# Side-chain edits in a minibinder against a Streptomyces DUF6907 domain-containing protein

Target, a DUF6907 domain-containing protein from Streptomyces: MSTPRTITIPTADHGDVQVTEPDWCTADHTGEAYREDIEHTGAETHLVVFTACHGPVRTLPIGFLWRPFSPTNNQIMATLLMADDWHELDPAALTRAADSLTGHATTLRVYARQLNELQAHGGENQ

Starting minibinder: SEEIERKVEDFENVLDDNVERFIKKQGKNLEESSVKMLVKKMERPSDRFLEKLEDEVSKEELEEIAEILKEKLEELAEILEEALKQ

Computed backbone of the complex, before any changes:
């Protein structure tokens, strides 16, 4: 755990705002229109799926998000890019997402077994 | 209305600056997920800008400004997508 940093973020509505930056934050904090939109974002982790045509494909980036001055939600959340939209998830929601992804992984294995059978029979009725 | 036009122009310049800095910082590391994140991120301050104007303009003017910002965000998204292809 590194020592917390205090940084200054320029805003259009409150001038220069001093904030404590969490050690997981990788954001540049170059400026915001509004103080309440100041946010900390962490490094993203991706799911990597290996493909024959394109090699490794990175998807489903996940990371931390925190808006310390947000009037609607000032808790640290996870962000997950899914279906072309960013979803902000609390711990329970993130756990439910994990459960769903685990279930889908089981489905993929079922399809792989079925695909082996289909390929072995060349599309025959089996 | 000249003051409102100046506020809209100033806000659009903030969005322009953010996109320019983002592309420059990413350089050759620009990825589709990062572009999608930036596009979505710009929606929040745009919505807030409109909320702050809500009491200063008519509903018709607010809808016109919302359309201007929507077109601006689409323009910036196209710039980001084009940068991805390089």
């Amino acid at each position: 755990m590194s020592t917390p940093r205090t940084i200054t973020i320029p805003t259009a509505d409150h001038g220069d705002v001093q904030v404590t930056e969490p050690d997981w934050c990788t954001a540049d904090h170059t400026g915001e229109a509004y103080r309440e939109d100041i946010e900390h974002t962490g490094a993203e982790t991706h799911l990597v799926v290996f493909t024959a045509c394109h090699g490794p494909v990175r998807t489903l980036p996940i990371g931390f998000l925190w808006r310390p001055f947000s009037p609607t939600n000032n808790q640290i959340m996870a962000t997950l890019l899914m279906a072309d939209d960013w979803h902000e998830l609390d711990p329970a929601a993130l756990t439910r997402a994990a459960d769903s992804l685990t279930g889908h992984a089981t489905t993929l294995r079922v399809y792989a077994r079925q695909l082996n059978e289909l390929q072995a029979h060349g599309g025959e009725n089996q | 209305s000249e003051e409102i036009e100046r506020k809209v122009e100033d806000f659009e310049n903030v969005l322009d600056d953010n996109v320019e800095r983002f592309i420059k910082k990413q350089g050759k590391n620009l990825e589709e997920s990062s572009v999608k994140m930036l596009v979505k991120k710009m929606e929040r301050p745009s919505d807030r800008f409109l909320e702050k104007l809500e009491d200063e303009v008519s509903k018709e003017e607010l809808e016109e400004i919302a359309e201007i910002l929507k077109e601006k965000l689409e323009e910036l998204a196209e710039i980001l997508e084009e940068a991805l292809k390089q």

All structures and binding outcomes described here were predicted in silico, and none was measured.

## M37R

M37R gave a far better predicted binder. The starting design, with methionine at this position in helix 2, had no reliable docking arrangement. Arginine formed a salt bridge with target E44, hydrogen-bonded to target T79 and lay against target W86. Its long stem and charged tip plausibly anchored the helix where aromatic and polar groups meet. This variant became the incumbent.

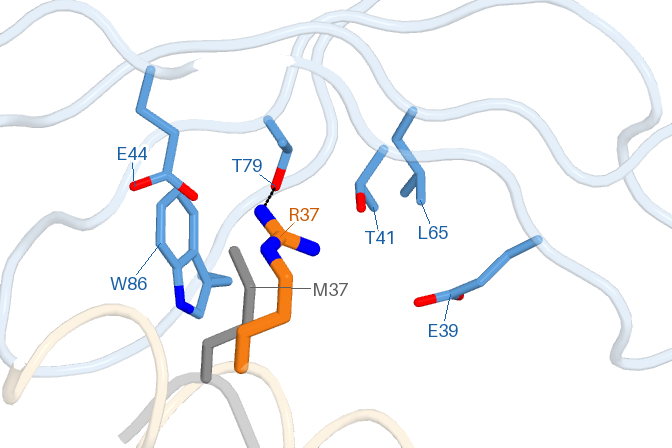
M37R near target E44, T79 and W86, with the old side chain in gray, the new one in orange and target residues in blue. The close-ups each come from a single predicted structure, whose polar contacts are dashed; the text follows the consensus of the predictions, so the two can differ.

## K25R and R44H

With K25R and R44H, the binder's predicted hold loosened. Arginine at 25, in helix 1, preserved the lysine's salt bridge to target D28. In helix 2, binder R44 had paired with target D37 and rested against target R67 despite their like charges, whereas histidine only grazed both. That lost pairing was the likelier cause, although the edits were not separated. Neither was kept.

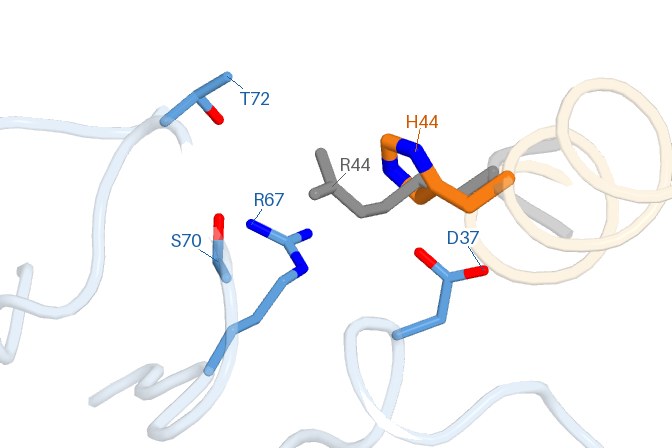
R44H beside target D37 and R67.

## V14F

According to the model, V14F likely had little effect on binding. Valine in helix 1 had only brushed target G31, while phenylalanine packed against target G31 and A33. Elsewhere, binder S33 gained contact with target W86, but binder N18 lost a hydrogen bond and binder F49 left target Y34. These changes may have cancelled, and the incumbent stood.

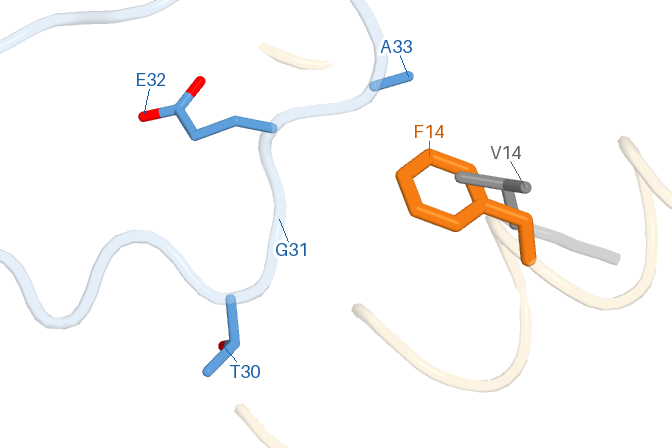
V14F beside target G31 and A33.

## S33R and K52R

When S33R and K52R were made in helix 2, the binder was predicted to bind worse. Binder S33 had hydrogen-bonded to target W86 through the backbone. Arginine there paired with target E44 and contacted target H46, P61 and W86, but approached the like charge of target R58. Arginine at 52 retained contact with target Y34 and added a salt bridge to target D13. Meanwhile, binder N18, R21 and K25 lost polar contacts, so the new pairings may have come at the expense of helix 1. Neither edit could be blamed alone, and both were dropped.

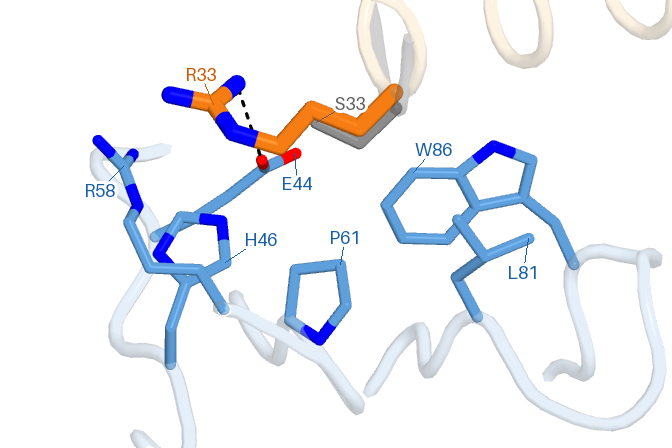
S33R among target E44, H46, R58, P61 and W86.

## R48E

As a result of R48E, much of the predicted affinity was lost. Binder R48, in helix 2, had packed against target Y34 and formed salt bridges with target E36 and D37. With glutamate, the model could no longer place the binder reliably, probably because a negative charge now faced two others. Arginine was retained.

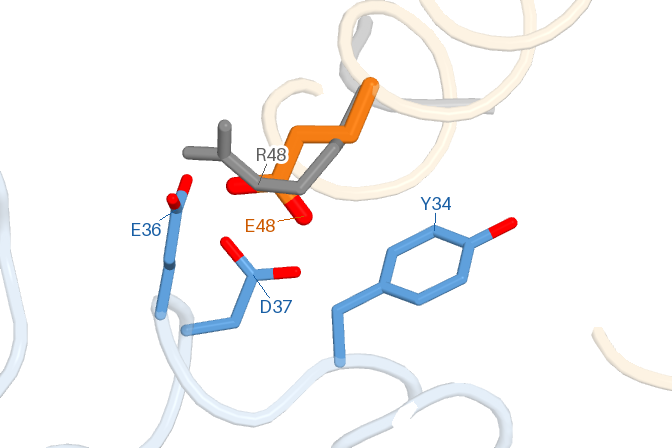
R48E facing target Y34, E36 and D37.

## F11A and R48L

F11A with R48L gave a worse predicted binder. Binder F11, in helix 1, had scarcely reached target A33 and Y34, and alanine made no lasting contact. Leucine at 48 still packed against target Y34 and E36 but could form neither salt bridge. This suggested that packing could not replace charge, although F11A may have contributed, as may hydrogen bonds lost by binder N18 and R21. The pair was discarded.

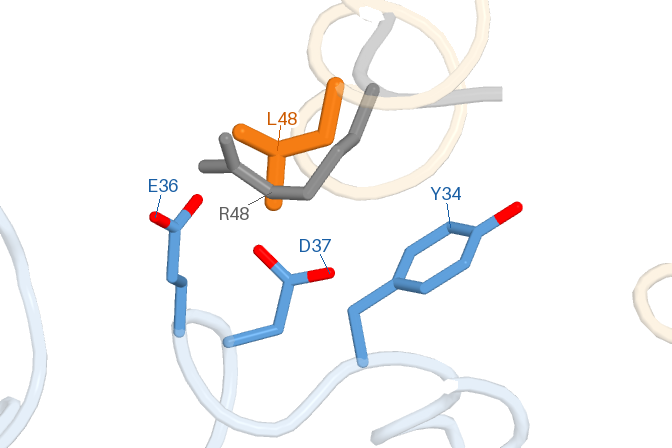
R48L facing target Y34, E36 and D37.

## R44W

With R44W, the modelled hold loosened greatly. The arginine's salt bridge to target D37 and its packing on target R67 gave way to a complex with no dependable arrangement. A rigid, uncharged indole presumably fitted poorly where a flexible cation had lain. The incumbent was unchanged.

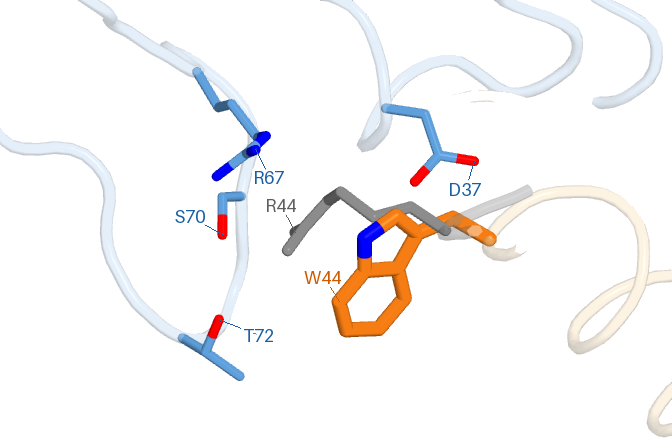
R44W beside target D37 and R67.

## E2K

The model indicated that E2K likely left binding about the same. Neither side chain, at the start of helix 1, made persistent contact with the target. Binder S33 gained a hydrogen bond to target E44, without evident benefit. The charge reversal was apparently too remote to matter and was not adopted.

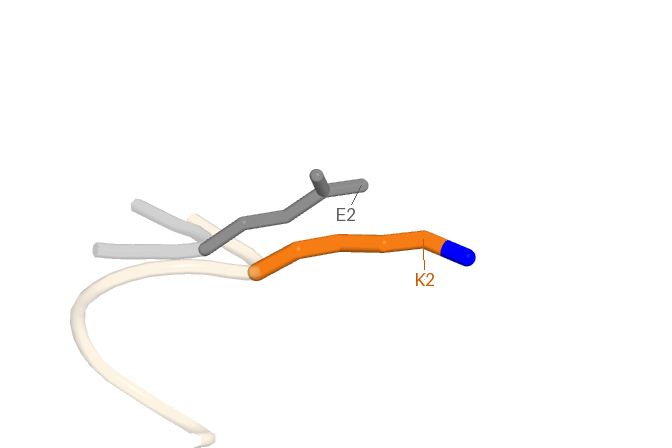
E2K, with no target residue close enough to be drawn.

## R48H

Once R48H was made, the binder was expected to bind worse. Histidine kept the packing on target Y34 and E36, but offered only hydrogen bonds to target E36 and D37 where arginine had formed salt bridges. Because histidine is shorter and mostly neutral, this agreed with the glutamate and leucine variants in pointing to a need for a long, positive side chain. Binder R48 stayed.

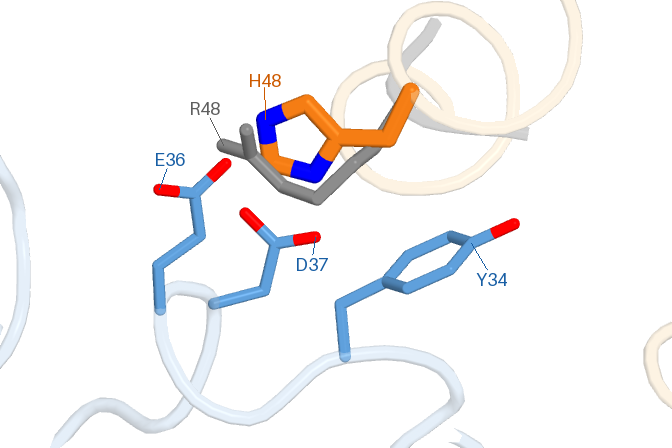
R48H facing target Y34, E36 and D37.

## P45V

Through P45V, predicted affinity was gained. Proline had touched target Y34 and D37, and valine touched only Y34, so direct contacts did not explain the gain. Proline lacks the amide hydrogen needed for regular helical bonding, and its removal may have let helix 2 sit better. Consistent with this, binder S33 gained contacts with target E44 and W86, and binder K41 bonded to the backbone of target T30, while binder N18 and R21 lost hydrogen bonds. This variant became the incumbent.

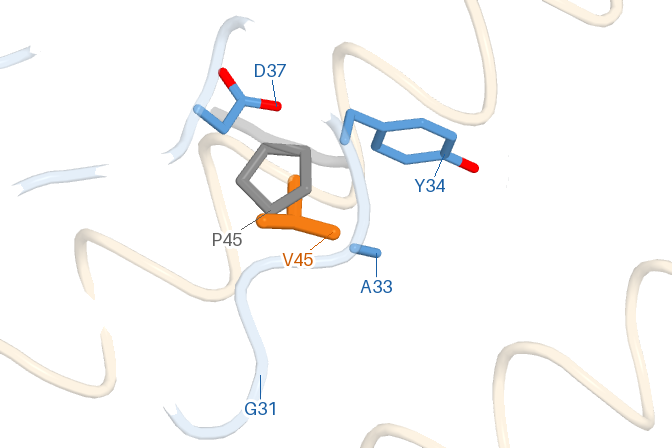
P45V beside target Y34 and D37.

## R44Q

R44Q gave a worse predicted binder. Glutamine only skimmed target D37, E39 and R67, losing the arginine's salt bridge and packing. Like histidine and tryptophan before it, it supplied no firm positive charge for target D37, a pairing that appeared to outweigh any repulsion from target R67. The edit was not kept.

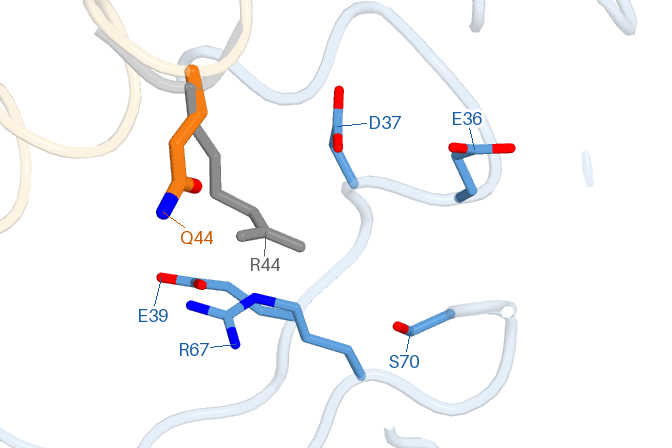
R44Q near target D37, E39 and R67.

## R21K

With R21K, the predicted hold was essentially unchanged. In the incumbent, this helix 1 arginine made only glancing contact with target T30, and lysine made none that persisted. There was probably little to lose, and arginine remained.

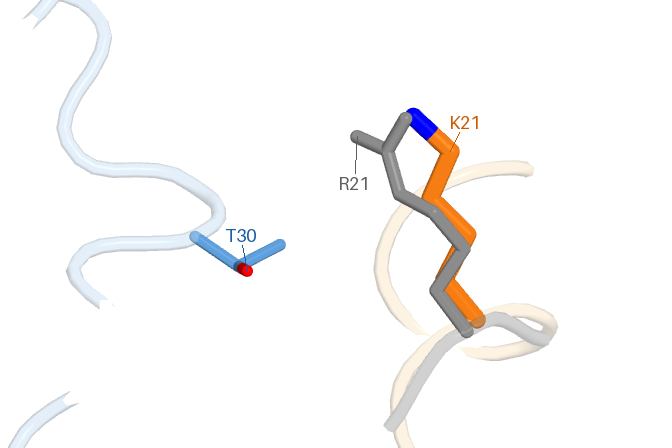
R21K near target T30.

## V14F and M42S

According to the model, V14F with M42S likely enhanced binding. Phenylalanine again packed against target G31 and A33, where valine now had no stable contact. Neither methionine nor serine at 42, in helix 2, engaged the target steadily, but neighbouring binder K41 exchanged contacts with target T30 and E32 for a hydrogen bond to the backbone of target D37. V14F alone had been neutral before P45V, and M42S was never tried alone, so the gain could not be assigned to either. Both entered the incumbent.

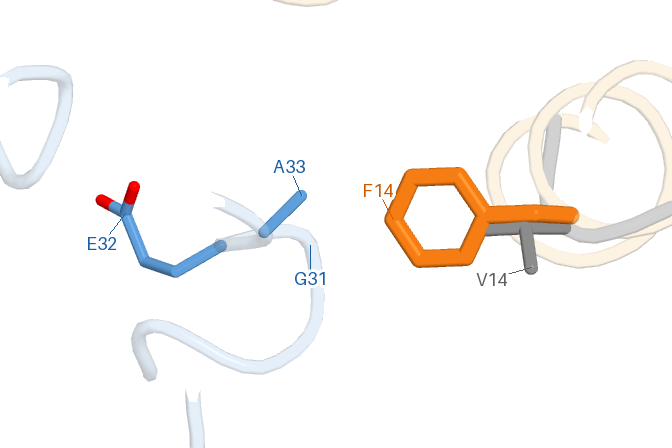
V14F beside target G31, E32 and A33.

## F14L

When F14L was made, the binder was predicted to bind about equally well. Leucine kept the contact with target A33 but not with target G31, to whose backbone binder N18 now hydrogen-bonded. An aromatic ring therefore seemed unnecessary for covering this loop, although phenylalanine stayed in the incumbent.

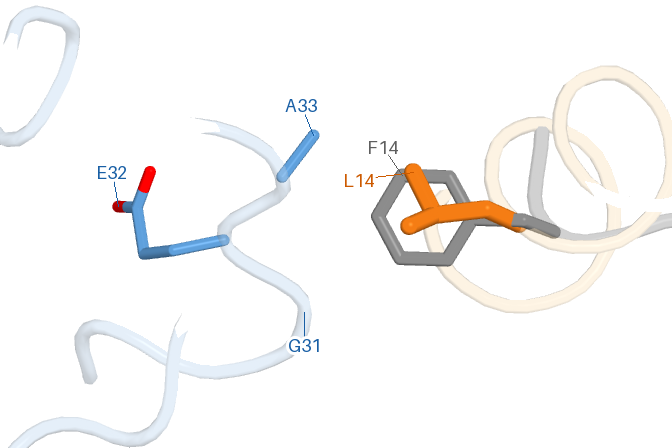
F14L beside target G31 and A33.

## R37N

As a result of R37N, predicted affinity fell sharply. In the incumbent, binder R37 packed against target T41 and W86 and hydrogen-bonded to target T79, though its earlier salt bridge was absent. Asparagine made only marginal contact with target E39 and W86, and binder K41 lost its hydrogen bond to the target backbone. Methionine had offered length and asparagine polarity, but the site seemed to require both. Arginine was retained.

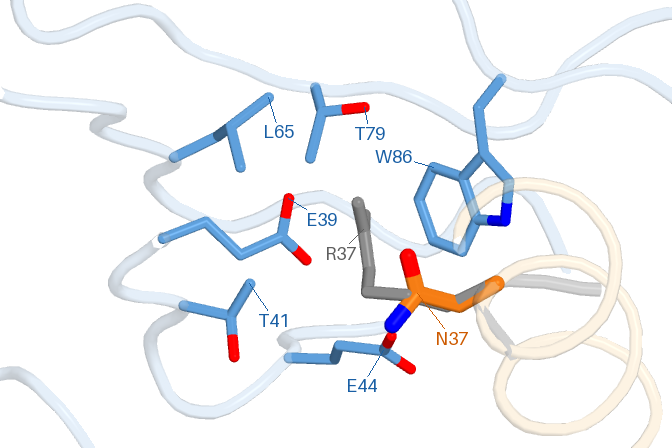
R37N near target E39, T41, T79 and W86.

## K52E

K52E gave a far worse predicted binder. Lysine had packed against target D13 and Y34 and formed a salt bridge with D13. Glutamate still touched Y34 and even hydrogen-bonded to it, but lost D13. As at binder position 48, placing a carboxylate near an acidic target residue was the probable cause. The edit was dropped.

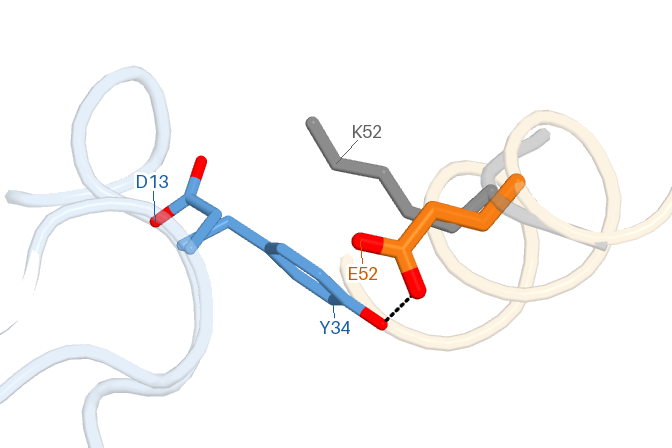
K52E beside target D13 and Y34.

## K25H

With K25H, the modelled hold stayed about the same. Histidine gave up the lysine's salt bridge to target D28 and made no stable contact in its place. That pairing evidently contributed little, perhaps because it was exposed to solvent. The incumbent stood.

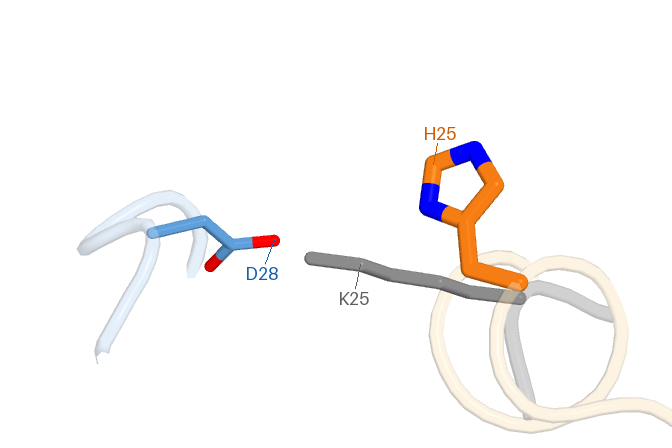
K25H near target D28.

## The final design

The best design carried V14F, M37R, M42S and P45V. It was predicted to bind far better than the start, with a confidently modelled interface.

Final minibinder: SEEIERKVEDFENFLDDNVERFIKKQGKNLEESSVKRLVKKSERVSDRFLEKLEDEVSKEELEEIAEILKEKLEELAEILEEALKQ

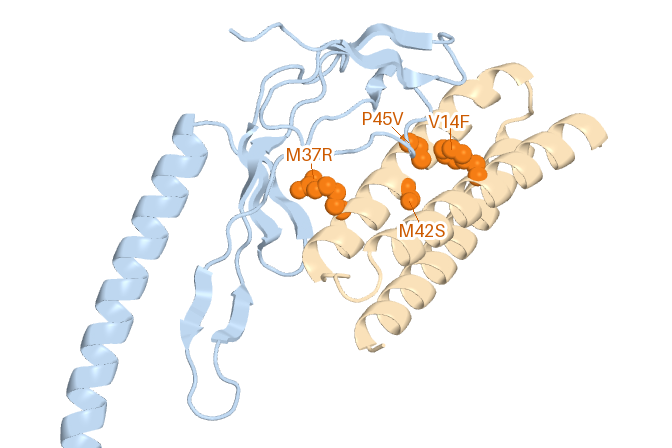
The final complex, with the target in pale blue, the binder in pale orange and side chains that differ from the start as orange spheres.

## What the predictions favor

The predictions favored a binder whose helix 2 presented long, positive side chains to a largely acidic surface. Four binder positions stood out: arginine at 37, reaching target T79 and W86; arginine at 44, pairing with target D37; arginine at 48, bridging target E36 and D37; and lysine at 52, pairing with target D13. Binder V45, R48, F49 and K52 also packed around target Y34, and valine was preferred to proline at 45. Binder K36, K40 and K41 paired with target D84, D85 and E32 respectively, but their importance was not tested.

Helix 1 appeared more tolerant. Phenylalanine and leucine served similarly at binder position 14, and single edits at 2, 21 and 25 made little predicted difference.

The predictions argued most strongly against acidic residues at binder positions 48 and 52, tryptophan at 44 and asparagine at 37. Shorter, neutral replacements at 44 and 48 were also disfavored. Extra contacts were no guarantee of improvement, since the variant with arginines at 33 and 52 formed new salt bridges yet was predicted to bind worse.